Researcher: The surface this minibinder covers is a mostly helical patch on an HPt domain-containing protein from leotiomyceta.

The target sequence is MPEPTRHEAEDRQQSEDGSIGLPDLGDSIDVTTFEQILEMDDEEEGHAFSRSIVFSFFEQAEQTFTKMDDALNERDLPELSSLGHFLKGSSATLGLTKVRDSCEKIQHFGQKKDEAGTTDEPDEAKCLAQIKETLAAVKEEYAEVEKVLKKFYEP

The starting binder is QSSEIYRLARRFIVNGDEDALEELLRLFNDFDPEFGEDFLREIRESAGSGNVIIARASIATEFIEEYRRANQ

Backbone model:
Amino acid sequence: MPEPTRHEAEDRQQSEDGSIGLPDLGDSIDVTTFEQILEMDDEEEGHAFSRSIVFSFFEQAEQTFTKMDDALNERDLPELSSLGHFLKGSSATLGLTKVRDSCEKIQHFGQKKDEAGTTDEPDEAKCLAQIKETLAAVKEEYAEVEKVLKKFYEP
Amino acid sequence: QSSEIYRLARRFIVNGDEDALEELLRLFNDFDPEFGEDFLREIRESAGSGNVIIARASIATEFIEEYRRANQ
């Protein structure tokens, strides 16, 4: 009997489809979306332009995470929703799909909605607990994106 | 021409270069006045964005892609 472990290995490996000769940025970055930024790079300057956009995002994401930590300490759901919405938009532009989706969850919980944003969740303590859990997850998703993109741009 | 539009876009996105923005607007208006009006409207609506550079990149990339597709 062949070994049954192939399904577990494949379940842990996710790749985005739709690459047209683009770099492999793993499963945390939508290459088709990110390539739109890369297309604007000047051939003679390499990736200087797209690098500046990405590193601007890194700075703002880290500042946003600090503000989210502060807002959690203040139990400020409206501010958490606003911060989630802000980082969701920036992440979407760069194709950072996991970060985008986690930020959207934070946005919804900050609005006192469920994860999908379709049903009310009036229990503010539950919303704050979900945001705390989701914030920890998005920081990990962000760290993976940062590692991949810094390797791509090789400082 | 493709190289020129991207050069203008980079200056506008990173530095907010108003001369580059005016040249992009001229190109888009010559293509279709409504297209140029839409571009300007989206740029103005993004002024309150927390990250203006990324907002500019999103808008400019979308409009440049549409412009190039239509001018094949």

What does that surface offer?

Modeller: Nonpolar side chains, including the target's Met40, Phe49 and Phe57, lie alongside its polar Gln36 and acidic Glu39 and Asp42. The binder meets them mainly with helices 1 and 4. Every structure and effect here is predicted, and none comes from measurement.

Researcher: Is the mutant with S58G and T61R predicted to be worse at binding the target than the starting design?

Modeller: No, it is predicted to be better. Both positions are in binder helix 4. Thr61 only rests against the target's Gln36, whereas Arg61 hydrogen-bonds to it and reaches the target's Ile37 and Met40. Gly58 retains little of the serine's contact with target Thr93. Arginine's long stem and polar tip plausibly suit this mixed surface, though the replacements cannot be credited separately. Both are carried forward in the running best.

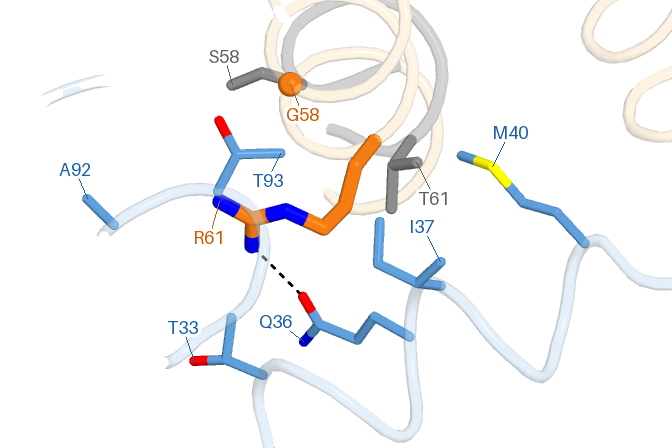
T61R and S58G near target Gln36, Ile37, Met40 and Thr93, with old side chains gray, new ones orange and target residues blue. Each close-up shows one of several predicted models, with close polar atoms joined by dashes; the description keeps to bonds found in a majority of the models.

Researcher: Would the I13A mutant be a stronger or a weaker candidate for binding the target?

Modeller: Much weaker, the prediction says. The binder's Ile13, in helix 1, lies against the target's Phe49, and with alanine no reliable binding arrangement emerges. A methyl group is probably too small to cover that aromatic ring.

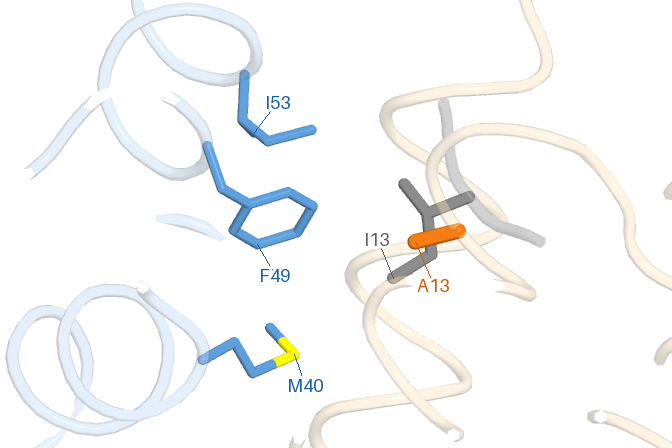
I13A with target Met40, Phe49 and Ile53.

Researcher: Can I13A combined with I54V be regarded as beneficial for engagement of the target?

Modeller: No, the pair is predicted to be highly detrimental. The binder's Ile54, in helix 4, normally sits against the target's Phe57, Ser90 and Thr93. With both isoleucines shortened, the binder's placement is again uncertain. I13A does that alone, so we learn little about the valine.

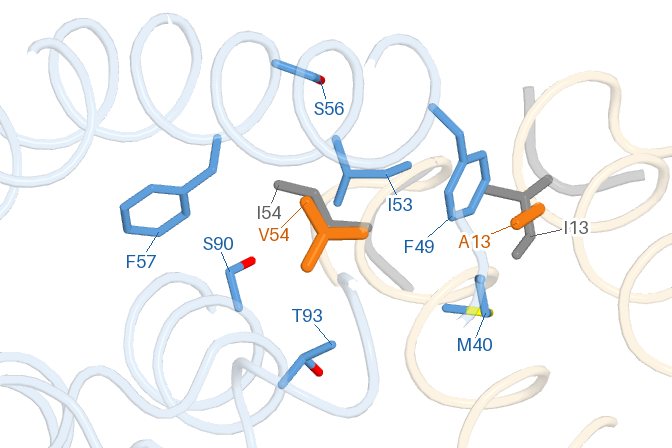
I54V and I13A with target Phe49, Phe57, Ser90 and Thr93.

Researcher: Is the I64M mutant expected to bind more tightly or more loosely than the running best?

Modeller: More loosely, in the model. At this helix 4 position, isoleucine and methionine both just graze the target's Met40. Elsewhere, the binder's Tyr6 loses its packing against target Glu39. The branched isoleucine may help support its neighbours, but its own contact explains little.

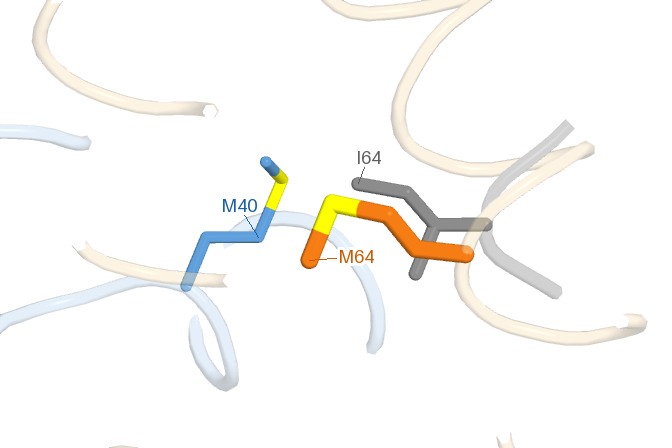
I64M beside target Met40.

Researcher: What do N51V and R61G together do to the binder's affinity?

Modeller: They lower the predicted affinity sharply. The binder's loop residue Asn51 touches the target's Gln60; valine instead meets the target's Ile53, Ser56 and Phe57, with a backbone hydrogen bond to Ser56. Gly61 gives up all the arginine's contacts. The binder shifts, and its Ile54 leaves target Phe57. Either replacement could be responsible.

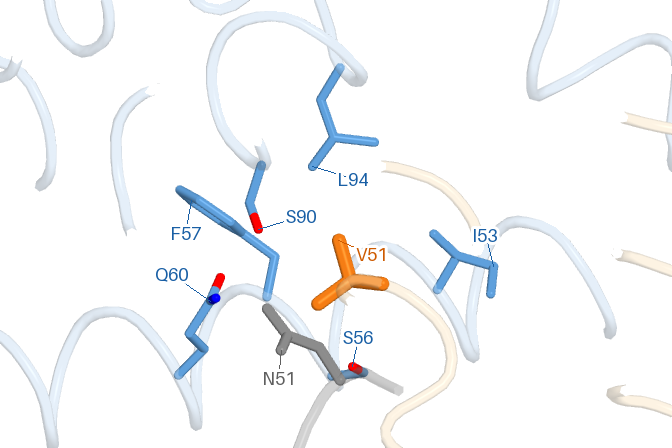
N51V near target Ile53, Ser56, Phe57 and Gln60, with the old binder laid onto the new pose.

Researcher: Is the E65L mutant worse at binding than the running best?

Modeller: Yes, it is predicted to be far worse. The binder's Glu65, in helix 4, contacts the target's Gln36 and sits near the like charge of target Glu39. Leucine removes that charge and still contacts Gln36, but the binder's Arg61 loses target Ile37. I infer that these polar surroundings suit a greasy side chain poorly.

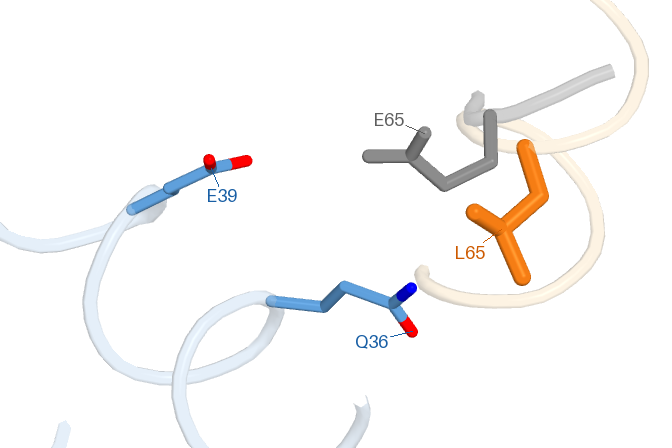
E65L with target Gln36 and Glu39.

Researcher: Would the mutant with Y6F and I64L be a stronger or a weaker candidate?

Modeller: A far weaker one, it seems from the prediction. In binder helix 1, Phe6 keeps tyrosine's packing against the target's Glu39 and Met40, but lacks the hydroxyl that hydrogen-bonds to Glu39. The binder's Leu64 makes fuller contact with that methionine than isoleucine does. The lost bond or the altered shape could be to blame; this pair cannot say which.

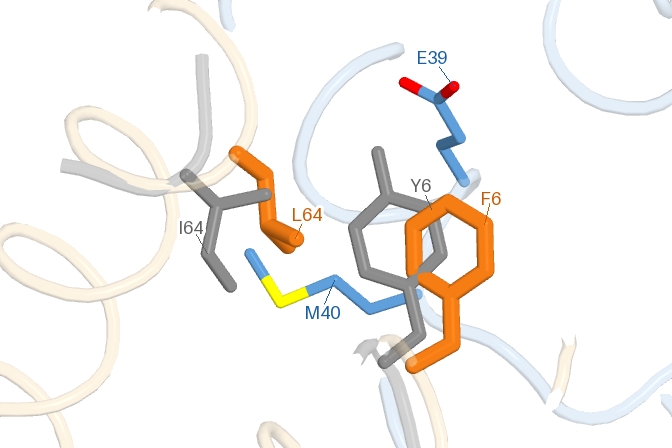
Y6F and I64L with target Glu39 and Met40.

Researcher: Can R10A be regarded as beneficial for engagement?

Modeller: No, it is modelled as severely detrimental. The binder's Arg10, in helix 1, forms a salt bridge with the target's Asp42, hydrogen-bonds to the backbone of target Met40 and leans on target Phe49. Alanine loses all of this, and the binder docks differently, with Ala10 by the target's Ser52, Ile53 and Ser56. The arginine probably anchors the orientation.

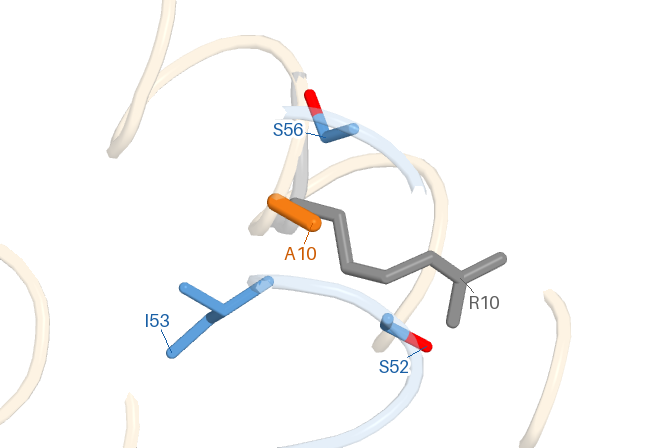
R10A near target Ser52, Ile53 and Ser56, with the old binder laid onto the new pose.

Researcher: Does the mutant with G58I and A60K bind more tightly or more loosely than the running best?

Modeller: Far more loosely, by prediction. In binder helix 4, Gly58 and Ala60 only brush the target's Thr93 and Met40, respectively. With both enlarged, the model finds no dependable complex. Crowding or an ill-placed charge could explain it, but neither replacement is isolated.

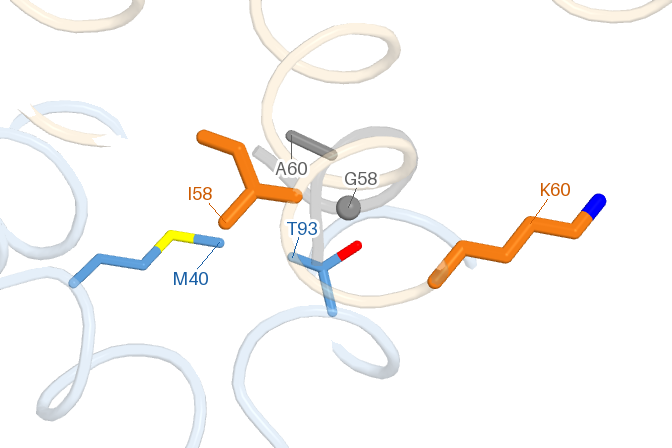
G58I and A60K near target Thr93 and Met40, with the mutant laid onto the earlier design's pose.

Researcher: What does I54Y do to affinity?

Modeller: It greatly lowers the predicted affinity. The binder's Tyr54 keeps isoleucine's contacts with the target's Phe57 and Ser90, spreads onto its Ile53, Ser56 and Gln60, and hydrogen-bonds to its backbone. The added contacts don't explain the loss. Perhaps the large ring with its polar tip fits less comfortably than a compact aliphatic group.

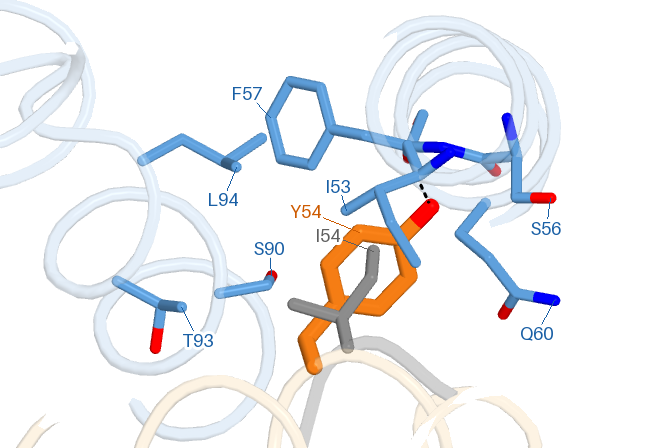
I54Y among target Ile53, Ser56, Phe57, Gln60, Ser90 and Thr93.

Researcher: Is the R68K mutant worse at binding than the running best?

Modeller: No, the model favors it. Lysine, in binder helix 4, preserves arginine's salt bridge with the target's Glu39, and the binder's Arg61 gains contact with target Thr33. The slimmer cation may let the helix settle more snugly, though the contacts differ little. R68K joins the running best.

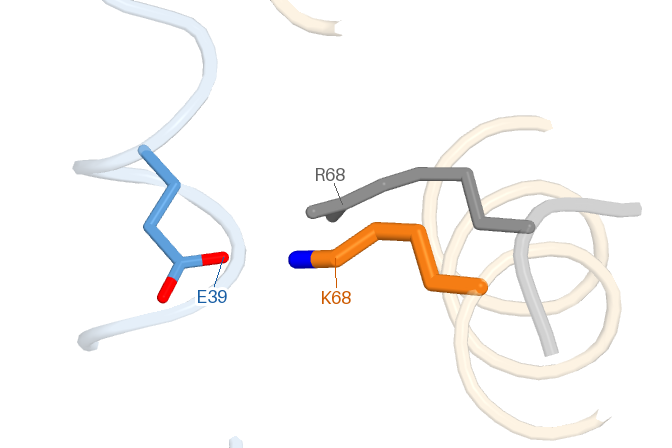
R68K beside target Glu39.

Researcher: Would the I13F mutant be a stronger or a weaker candidate?

Modeller: Much weaker, as computed. The binder's Phe13 still meets the target's Phe49, but its Arg10 and Arg61 both lose their packing against target Met40. The ring may wedge the surfaces apart. Taken with the alanine result, this suggests a narrow size preference.

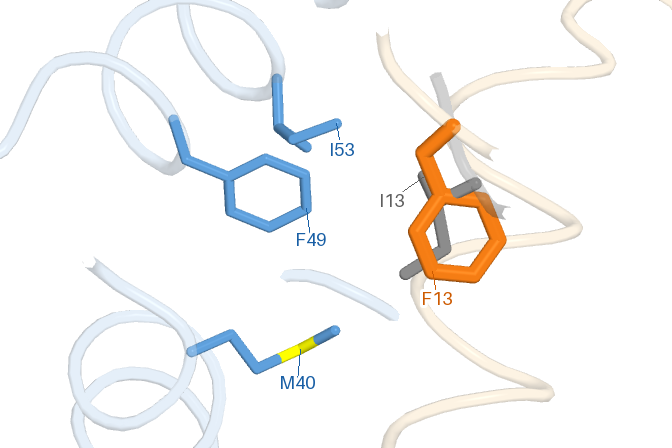
I13F with target Met40, Phe49 and Ile53.

Researcher: Can F12L with E65Q be regarded as beneficial for engagement?

Modeller: Yes, the pair is predicted to be beneficial. Position 12, in binder helix 1, has no lasting target contact with either side chain. The binder's Gln65 stays against the target's Gln36 and replaces the likely repulsion from target Glu39 with a hydrogen bond. Unlike leucine, glutamine sheds the charge while remaining polar. That is an attractive explanation, although F12L may contribute indirectly. Both enter the running best.

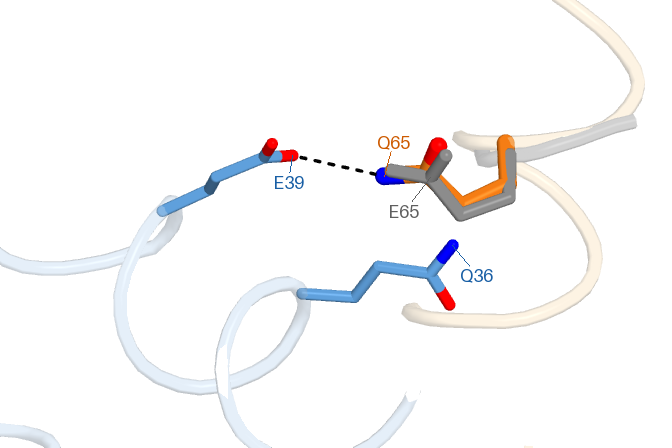
E65Q with target Gln36 and Glu39.

Researcher: Does the mutant with N51L and A57V bind more tightly or more loosely than the running best?

Modeller: The prediction is far more loosely. The binder's Asn51 only skims the target's Gln60 and Phe86, but leucine settles among the target's Ile53, Phe57, Ser90, Thr93 and Leu94. The binder slides, moving its Ile54 toward target Met40 and Phe49. In binder helix 4, Val57 loses alanine's faint contacts. Leucine may be competing for the isoleucine's site, though the valine could also drive the shift.

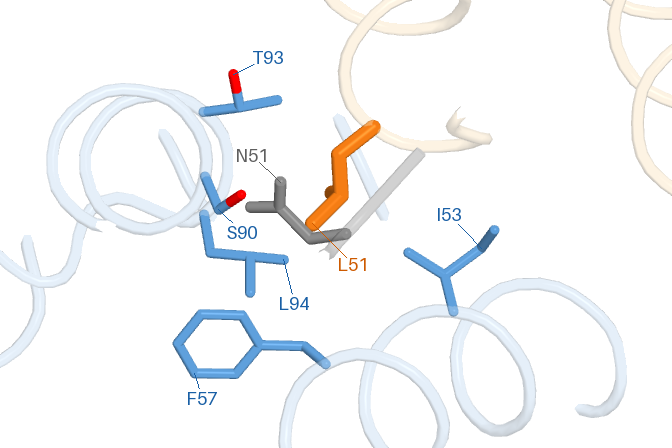
N51L among target Ile53, Phe57, Ser90, Thr93 and Leu94, with the old binder laid onto the new pose.

Researcher: What do I53S and R61M do to affinity?

Modeller: They lower it in the model. The binder's own position 53, in helix 4, has only marginal contact before and after. Its Met61 keeps arginine's packing against the target's Gln36, Ile37 and Met40, but loses the Gln36 hydrogen bond and the reach to target Thr33. The salt bridge from binder Lys68 to target Glu39 also goes. Arginine's polar tip probably matters, though the serine may share the blame.

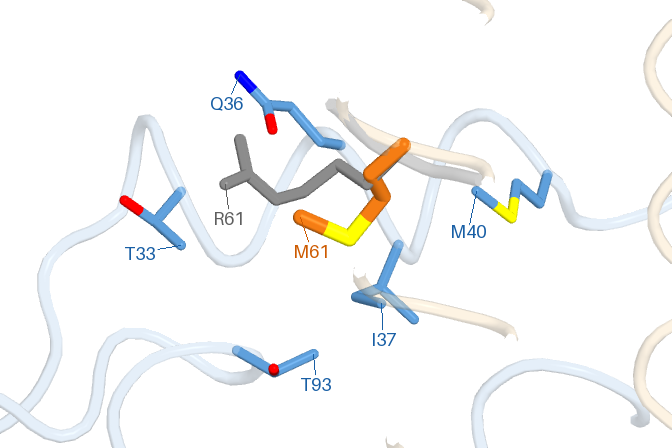
R61M with target Thr33, Gln36, Ile37 and Met40.

Researcher: Is the mutant with Y6F and S46A worse at binding than the running best?

Modeller: No, it is predicted to be about equivalent, so the running best stands. The binder's Phe6 again keeps the packing against target Glu39 and Met40 without the hydrogen bond. Position 46, in binder helix 3, has no consistent target contact either way. The hydroxyl looks dispensable here, which casts suspicion on I64L in the earlier pair, although the surrounding sequence differs.

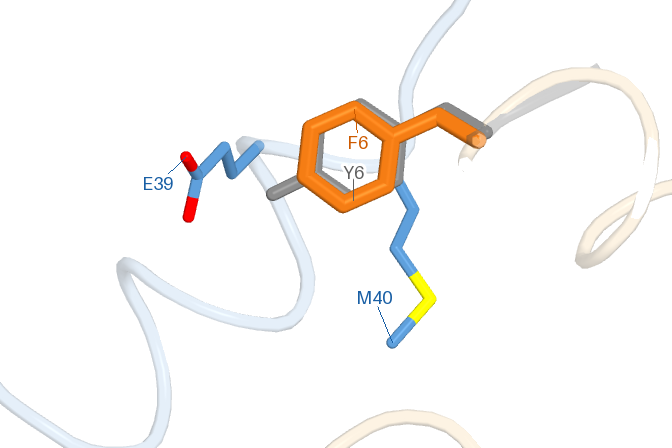
Y6F with target Glu39 and Met40.

Researcher: Would the A60L mutant be a stronger or a weaker candidate?

Modeller: Neither; it is modelled as roughly equivalent and is not adopted. Like alanine, the binder's Leu60 merely grazes the target's Met40. There appears to be room, but little to gain. Bulk alone at this position is therefore unlikely to explain the result for G58I with A60K.

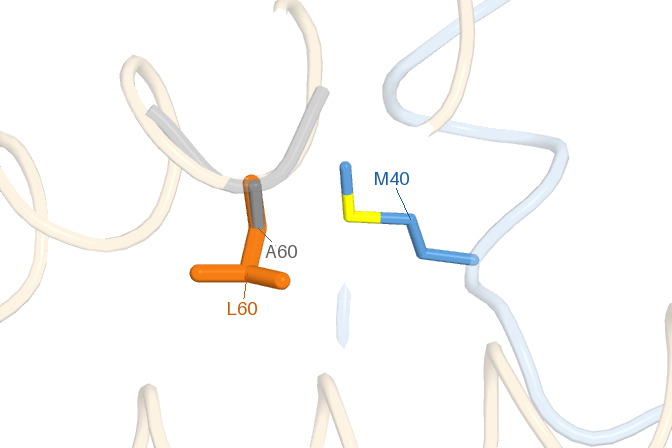
A60L beside target Met40.

Researcher: Which design comes out best overall?

Modeller: The one carrying F12L, S58G, T61R, E65Q and R68K. It is predicted to be far better than the start, with a confidently modelled interface.

Its sequence is QSSEIYRLARRLIVNGDEDALEELLRLFNDFDPEFGEDFLREIRESAGSGNVIIARAGIAREFIQEYKRANQ

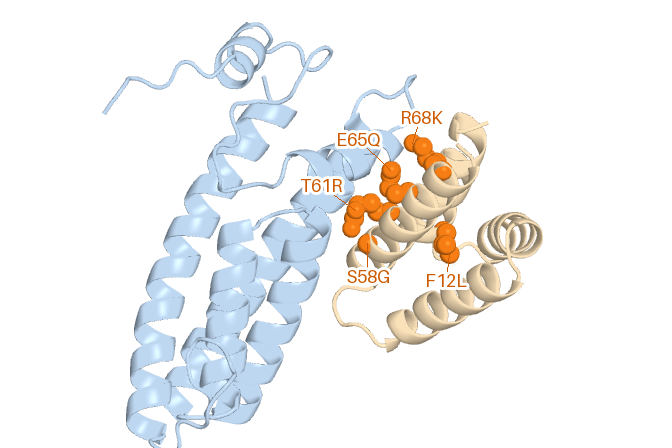
The whole final complex, with the target pale blue, the binder pale orange and side chains that differ from the start as orange spheres.

Researcher: What does this target want from a binder?

Modeller: On helix 1, the predictions favor an aromatic ring at position 6 against the target's Glu39 and Met40, and arginine at 10 to hold its Asp42 and the Met40 backbone. They favor medium-sized aliphatic cover for target Phe49, supplied by the binder's Ile13 and Val14.

On helix 4, they favor isoleucine at 54 against the target's Phe57, Ser90 and Thr93, and arginine at 61 across its Thr33, Gln36, Ile37 and Met40. Facing target Glu39, they prefer a neutral hydrogen-bond donor at 65 and lysine at 68. The evidence for 61 and 65 rests partly on paired replacements.

They disfavor shrinking 10 or 13, aromatic rings at 13 or 54, leucine at 65 and giving up isoleucine at 64. More tentatively, avoid hydrophobic residues at 51 and bulk at 58. In these models, extra contacts are no guarantee of improvement, particularly when the binder slides away from its existing ones.